Student: The target is an archaeal PRC-barrel domain-containing protein: MEIRELLDKPVYTLEGDYVGRVIDLVMSGLSISKIIVSYENPHLVPLDINEDKKPLGIPYSWIYGIGDAVILAVFPKFGRES

The starting nanobody, numbered sequentially, is: QVQLQESGGGLVQPGGSLRLSCAASGSLSRGNVMGWYRQVPGKERELVATISSPGNTDFADSARGRFTISRGNAKNTVYLQMNNLKPEDTAVYYCWSYDLLRYEDETWGQGTQVTVSS

Predicted starting complex, target first:
């Protein structure tokens, strides 16, 4: 899969929660280090954590799989409900 | 620059327990996540457990129900309690830290060996 094919893919957790879309990639050497994901779901990362609504930096190692969407193996909970 | 210092690895029999500790230098932000990865020789590192700055935890399926993770915020220390250990838990365990909002590189500890063998 070509690196550019990641751009604009929707990103979901394994639980099916929508995180956002891939808007950029960060490289380390020849490998993708992280994906930059639009901030679209304040239930996952509340506004009091991300007041500036910055895009999320997600390590490439958190990716479970890539197809029509990027699926994250684990996404840390920052929400108010456990 | 955050630095991570791990301790607590060792040799244990199947069914036993170990507690890993990781001390982080410096202040952690609200976007911080710390946790543990492990690596078996010849395989890629795999995530074991995470704990976010508010204290919410998550676990890989292989660890769920047997491991717990906690944070002593005053000391910037994270603990991984591993119970009912199995031979397949044998690996080098790495403390890890990351901030979702800063876009800096992940920070890794030096690794501590956990060996589960009779």
């Amino acid at each position: 899969m070509e690196i550019r094919e990641l751009l604009d893919k929707p990103v979901y957790t394994l639980e099916g929660d929508y995180v956002g879309r891939v808007i950029d990639l960060v490289m380390s050497g020849l490998s993708i280090s992280k994906i930059i994901v639009s901030y679209e779901n304040p239930h996952l990362v509340p506004l009091d954590i991300n007041e500036d609504k910055k895009p999320l930096g997600i390590p490439y190692s958190w990716i479970y799989g890539i197809g029509d969407a990027v699926i994250l193996a684990v996404f840390p909970k920052f929400g108010r409900e456990s | 620059q955050v630095q991570l210092q791990e301790s607590g690895g060792g040799l244990v029999q199947p069914g036993g327990s170990l507690r890993l500790s990781c001390a982080a230098s410096g202040s952690l932000s609200r976007g911080n996540v710390m946790g543990w990865y492990r690596q078996v020789p010849g395989k890629e590192r795999e995530l074991v457990a995470t704990i976010s700055s508010p204290g919410n935890t998550d676990f890989a399926d292989s660890a769920r129900g047997r491991f717990t993770i906690s944070r002593g915020n005053a000391k910037n220390t994270v603990y991984l309690q591993m119970n009912n250990l199995k031979p397949e838990d044998t690996a080098v365990y790495y403390c890890w830290s990351y901030d979702l909002l800063r876009y800096e590189d992940e920070t890794w500890g030096q690794g501590t060996q956990v060996t589960v063998s009779s």

All structures and binding effects here are model predictions, not experimental findings.

In the first round, would P54V be predicted to bind better or worse than the start?

Tutor: Neither; about the same, so Pro54 stays. In the binder's CDR2, proline and valine both rest against target Phe78.

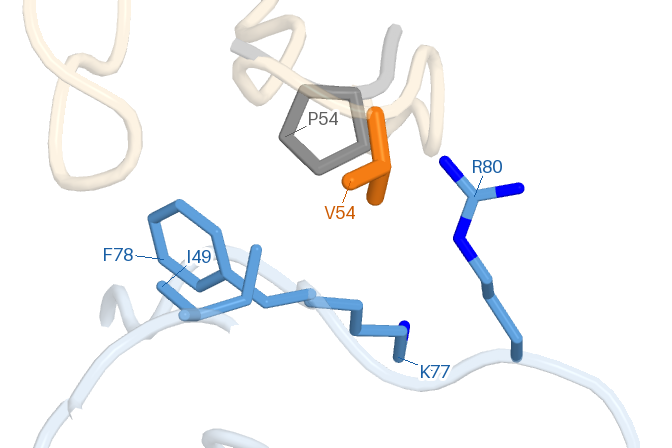
P54V near Lys77 and Phe78, with the old side chain gray, the new orange and target residues blue. Dashes in these pictures mark polar contacts in a single prediction; the description keeps to bonds found in a majority of the models.

Student: Does S52R, also in CDR2, compromise predicted recognition?

Tutor: Yes. Arginine gains a salt bridge to target Glu81 and a hydrogen bond to the Gly79 backbone, but binder positions 52 and 56 both lose hydrogen bonds to the target's Lys77 backbone. The small serine probably fits this loop better.

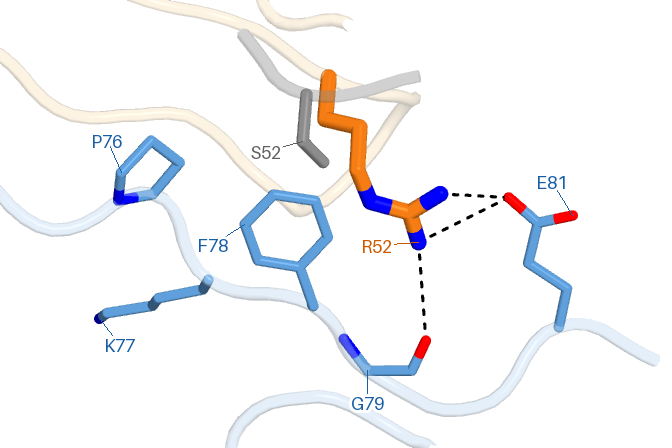
S52R near target Lys77, Gly79 and Glu81.

Student: In the model, does L100Q in CDR3 tighten or loosen the complex?

Tutor: It loosens it. The backbone hydrogen bond to target Gly57 survives, but glutamine trades leucine's packing against Trp62 and Phe78 for Phe75, apparently a poor exchange.

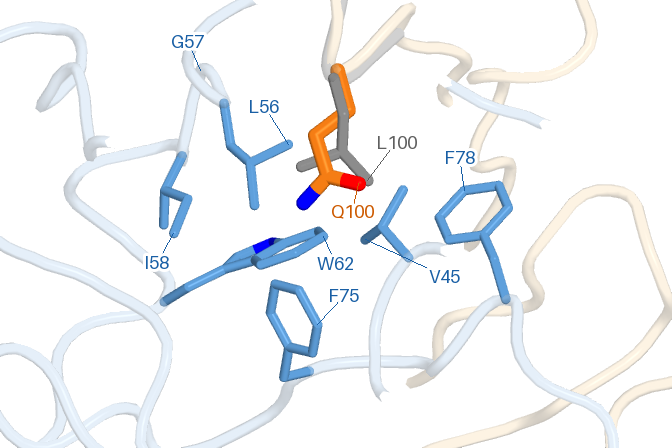
L100Q near target Trp62, Phe75 and Phe78.

Student: Would T57V in CDR2 be expected to bind better or worse?

Tutor: About the same. Neither side chain makes lasting contact with the target, and Thr57 stays.

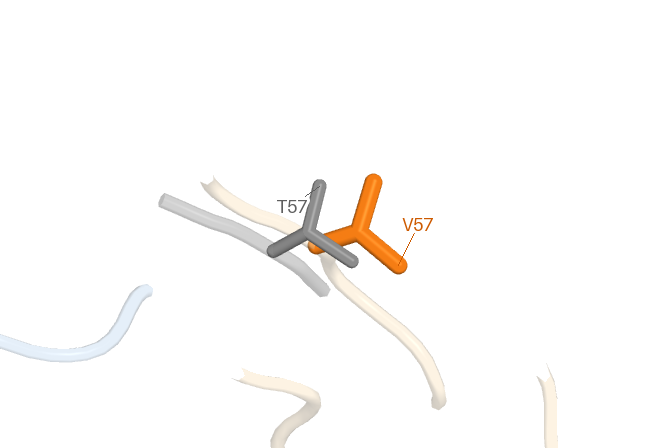
T57V, with no target residue close enough to draw.

Student: Does L100N compromise modelled recognition?

Tutor: No, it is essentially unaffected, and leucine remains. Unlike glutamine, asparagine keeps contact with target Trp62 and Phe78, and it adds a hydrogen bond to the Gly57 backbone. Size and shape may matter more here than polarity.

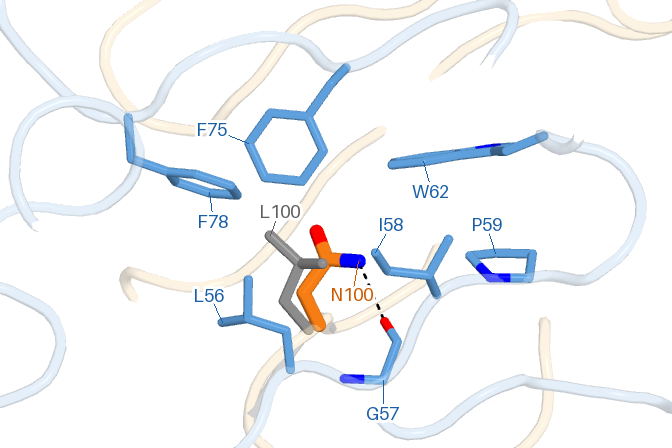
L100N near target Gly57, Trp62 and Phe78.

Student: Does R30H in CDR1 tighten or loosen the predicted complex?

Tutor: Neither, so Arg30 stays. Histidine still packs against target Ile49 but drops the Glu51 salt bridge and the hydrogen bond to the Asp48 backbone. Those polar links seem dispensable.

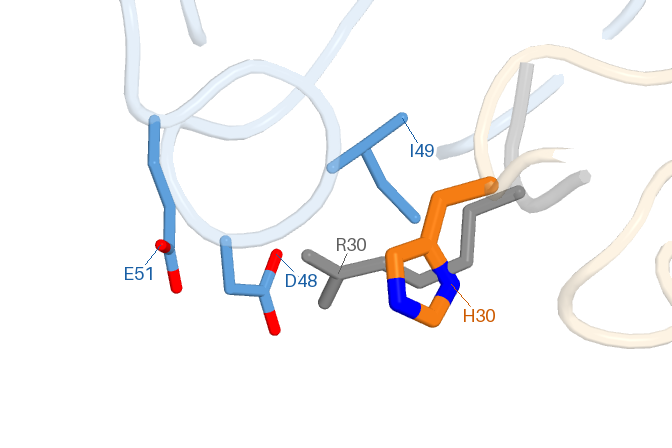
R30H near target Asp48, Ile49 and Glu51.

Student: Would W96Y in CDR3 be predicted to bind better or worse?

Tutor: Better, and it becomes the running best. Tryptophan packed against target Trp62, whereas tyrosine hydrogen-bonds to it. Binder Val33, Tyr37 and Thr50 also gain packing against target Trp62, Ser61 and Pro76 respectively, so the benefit may be shared.

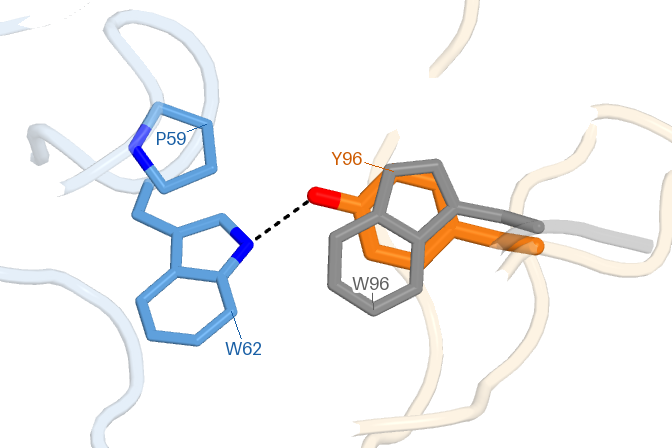
W96Y near target Pro59 and Trp62.

Student: Do G31M in CDR1 and N56D in CDR2 together compromise predicted recognition?

Tutor: No, it improves, and both join the running best. Glycine only grazed target Phe78, while methionine reaches a hydrophobic patch of Val45, Ile49 and Phe78. Aspartate keeps the hydrogen bond to the target's Lys77 backbone, loses the one to Gly79 and adds packing against Pro76. Its charge may suit the lysine, but neither change can be credited alone.

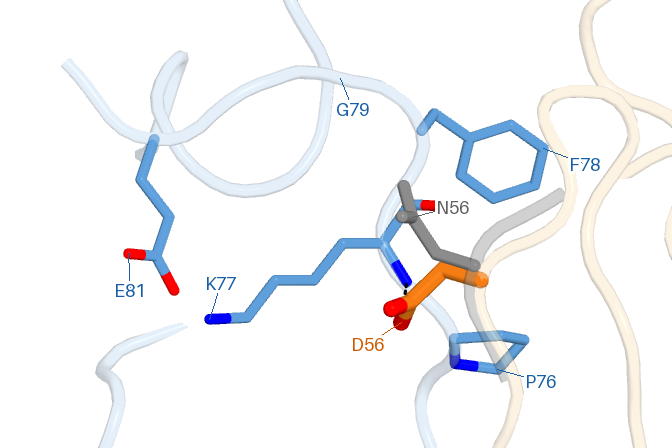
N56D near target Pro76, Lys77 and Gly79.

Student: Does S52I tighten or loosen the modelled complex?

Tutor: It loosens it greatly. Isoleucine keeps contact with target Pro76 but loses Phe78 and the hydrogen bond to the Lys77 backbone. As with arginine, a larger side chain seems to disrupt the close fit serine allows.

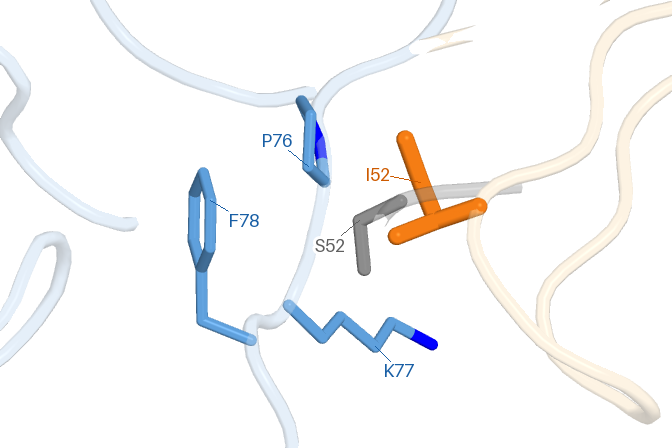
S52I near target Pro76, Lys77 and Phe78.

Student: Would Y96W, restoring tryptophan, be expected to bind better or worse than the running best?

Tutor: Better, and it is carried forward. In the design with Met31 and Asp56, tyrosine hardly reaches target Pro59 and Trp62, while tryptophan packs against both. The preferred ring here apparently depends on the rest of the interface.

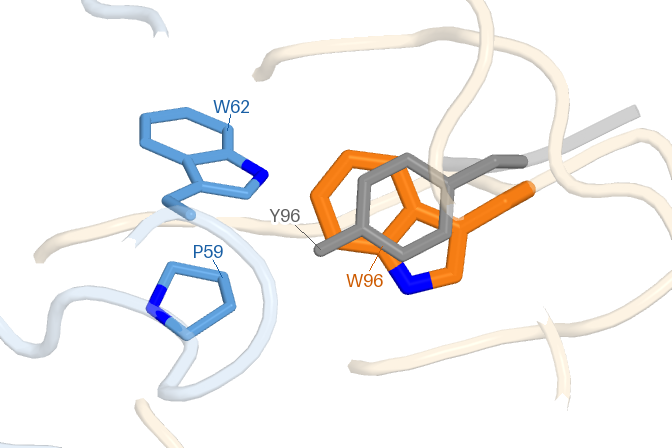
Y96W near target Pro59 and Trp62.

Student: Does P54I compromise predicted recognition?

Tutor: No, it is about the same, so proline stays. Isoleucine touches target Lys77, Gly79 and Arg80 as well as Phe78, but the wider contact brings no evident benefit.

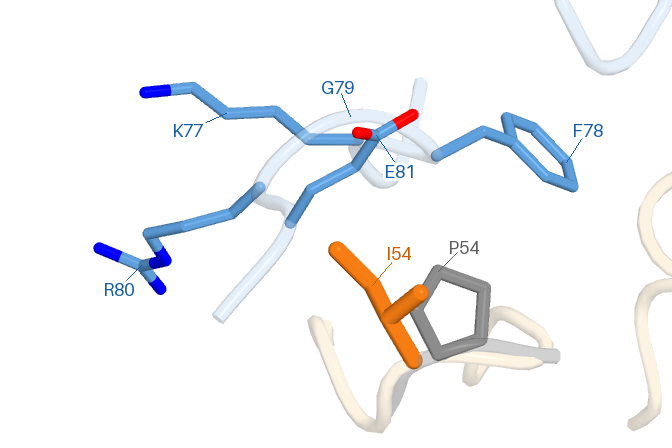
P54I beside target Lys77 through Glu81.

Student: In the model, does T50I in CDR2 tighten or loosen the complex?

Tutor: Neither, and Thr50 remains. Isoleucine adds target Val74 to threonine's contacts with Trp62 and Pro76. However, binder Val33 loses target Pro76 and binder Leu47 loses target Trp62, perhaps cancelling the gain.

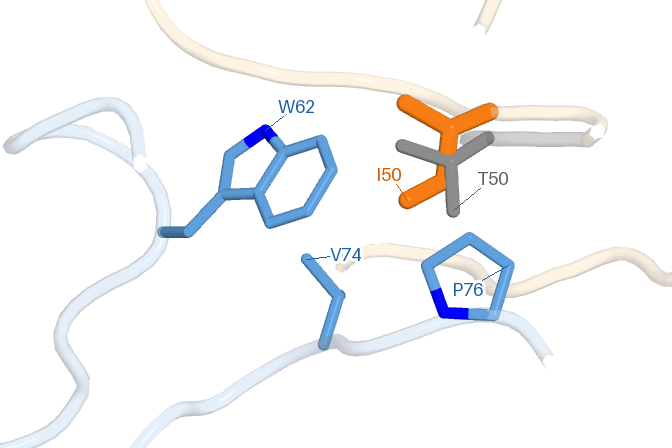
T50I near target Trp62, Val74 and Pro76.

Student: Would R102G in CDR3 be predicted to bind better or worse?

Tutor: Far worse, although arginine only brushes target Lys54. Glycine gains a backbone hydrogen bond to target Pro55, but binder Tyr103 shifts from target Pro55 and Gly57 toward Asp24 and Val26. Binder Glu106 also loses its salt bridge to target Lys34. Glycine's flexibility may let the loop rearrange.

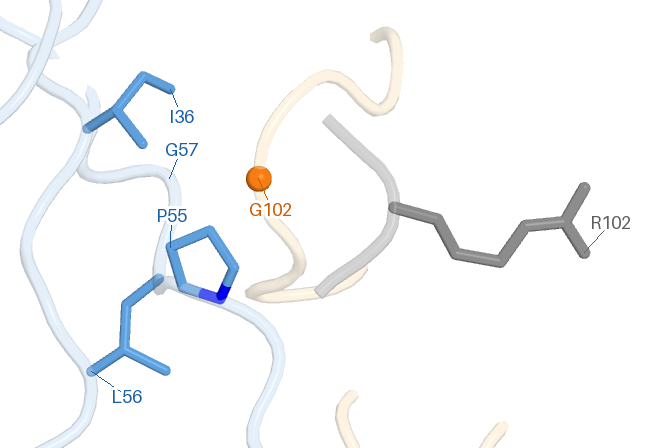
R102G near target Pro55 and Gly57, with the old binder laid onto the new pose.

Student: Does M31I compromise modelled recognition?

Tutor: No, it is essentially unaffected, and methionine stays. Both side chains cover target Val45, Ile49 and Phe78, suggesting that this patch accepts different hydrophobic shapes.

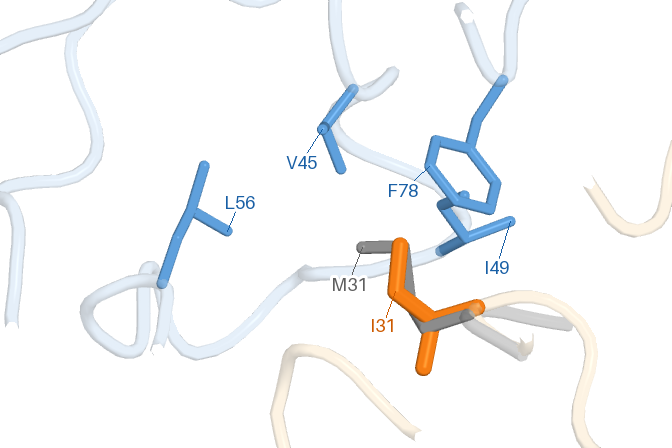
M31I near target Val45, Ile49 and Phe78.

Student: Do D56T and Y103R together tighten or loosen the predicted complex?

Tutor: They loosen it greatly. Threonine hydrogen-bonds to the target backbone at Gly79 instead of Lys77. In CDR3, tyrosine packed against target Ile36 and Gly57 and hydrogen-bonded to the Pro55 backbone, whereas arginine scarcely contacts even Lys34. Either change could be responsible.

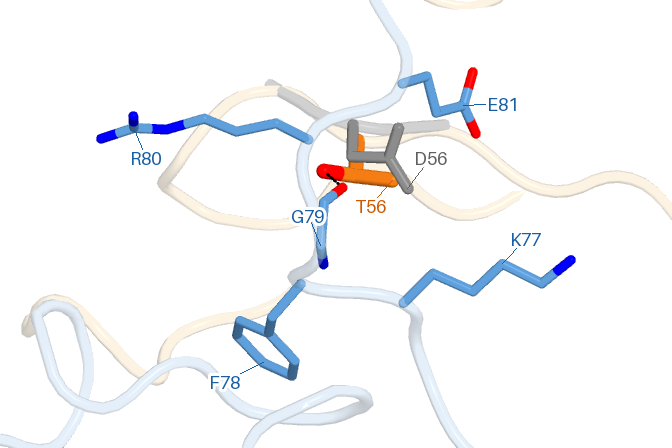
D56T near target Lys77, Gly79 and Glu81, with the old binder laid onto the new pose.

Student: Would G55R with L101Y be expected to bind better or worse?

Tutor: Far worse. CDR2 position 55 has no stable target contact with either residue. At CDR3 position 101, tyrosine keeps leucine's packing against target Asn50 and Lys54 but loses the backbone's hydrogen bond to Lys54. Binder Met31 and Tyr37 lose contacts too. Tyrosine's bulk or the loss of a flexible glycine might disturb the fit.

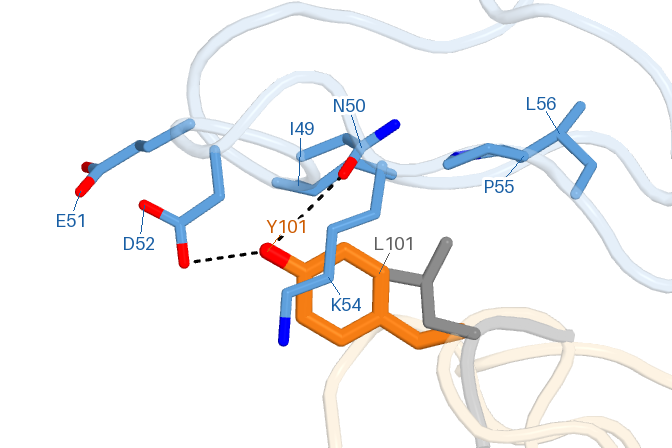
L101Y near target Asn50 and Lys54.

Student: Do D56E and Y103L compromise predicted recognition?

Tutor: Yes. The longer glutamate keeps the charge but loses target Pro76 and the hydrogen bond to the Lys77 backbone. Leucine retains target Ile36 and gains a hydrogen bond to Lys34 through its backbone, but gives up Gly57 and Pro55. Both changes may contribute.

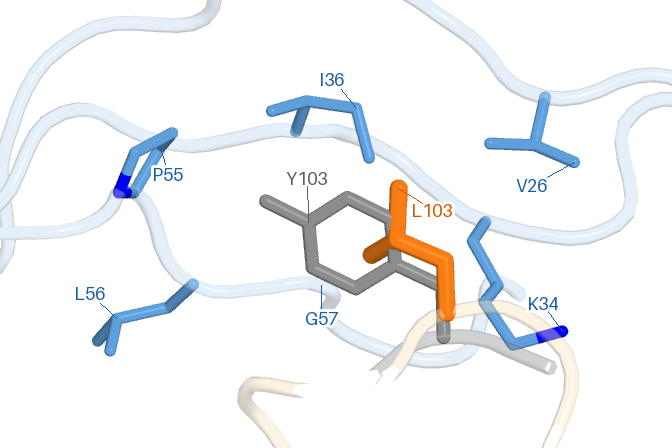
Y103L near target Lys34, Ile36, Pro55 and Gly57.

Student: Do S52K and D56H tighten or loosen the modelled complex?

Tutor: They loosen it greatly. Lysine still packs against target Pro76 and Phe78, while histidine hydrogen-bonds to the backbone at Gly79 and Arg80. Both positions lose their hydrogen bonds to the target's Lys77 backbone, a plausible cause, though their effects cannot be separated.

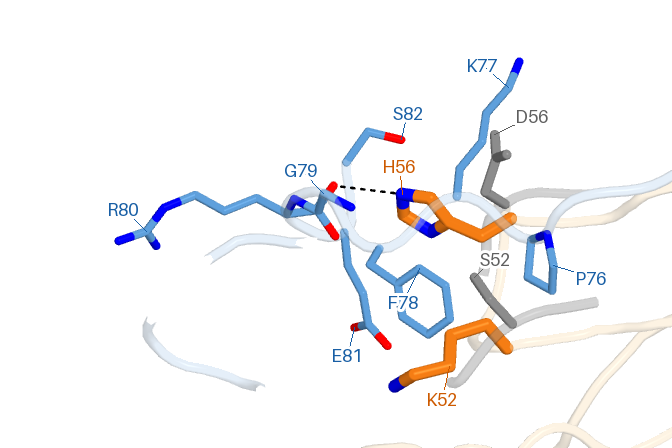
D56H and S52K beside target Pro76 through Ser82.

Student: Which design is best overall?

Tutor: The one from round ten, with G31M and N56D and the original Trp96 restored. It is predicted to bind far better than the start: QVQLQESGGGLVQPGGSLRLSCAASGSLSRMNVMGWYRQVPGKERELVATISSPGDTDFADSARGRFTISRGNAKNTVYLQMNNLKPEDTAVYYCWSYDLLRYEDETWGQGTQVTVSS

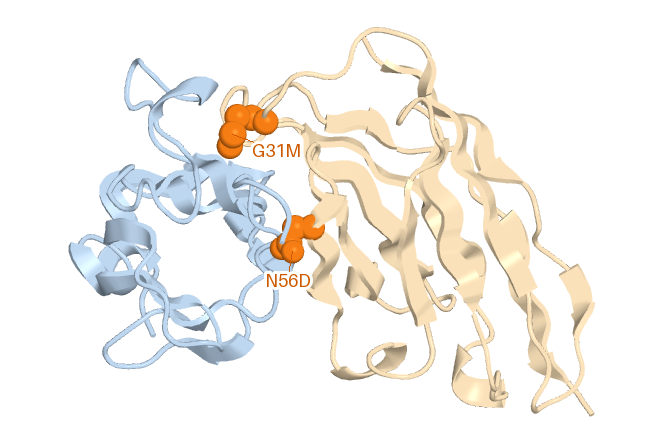
The final complex, with the target pale blue, the binder pale orange and side chains differing from the start as orange spheres.

Student: What does this target want from a binder?

Tutor: The predictions favor hydrophobic cover for its nonpolar surface: methionine or isoleucine at binder position 31 against target Val45, Ile49 and Phe78, and, in the final design, tryptophan at 96 against target Pro59 and Trp62. Binder position 100 suits leucine or similarly sized asparagine, touching target Trp62 and Phe78.

They also favor hydrogen bonds along the target's backbone. Small, polar Ser52 and Asp56 on the binder hold target Lys77, while binder Tyr98 and Leu100 meet target Gly57 and binder Tyr103 meets target Pro55. Binder positions 30, 50, 54 and 57 tolerate the alternatives tried.

The predictions argue against bulk at binder position 52, glutamine at 100 and glycine at 102. Replacing binder Leu101 or Tyr103 also looks risky, though that evidence comes only from paired changes.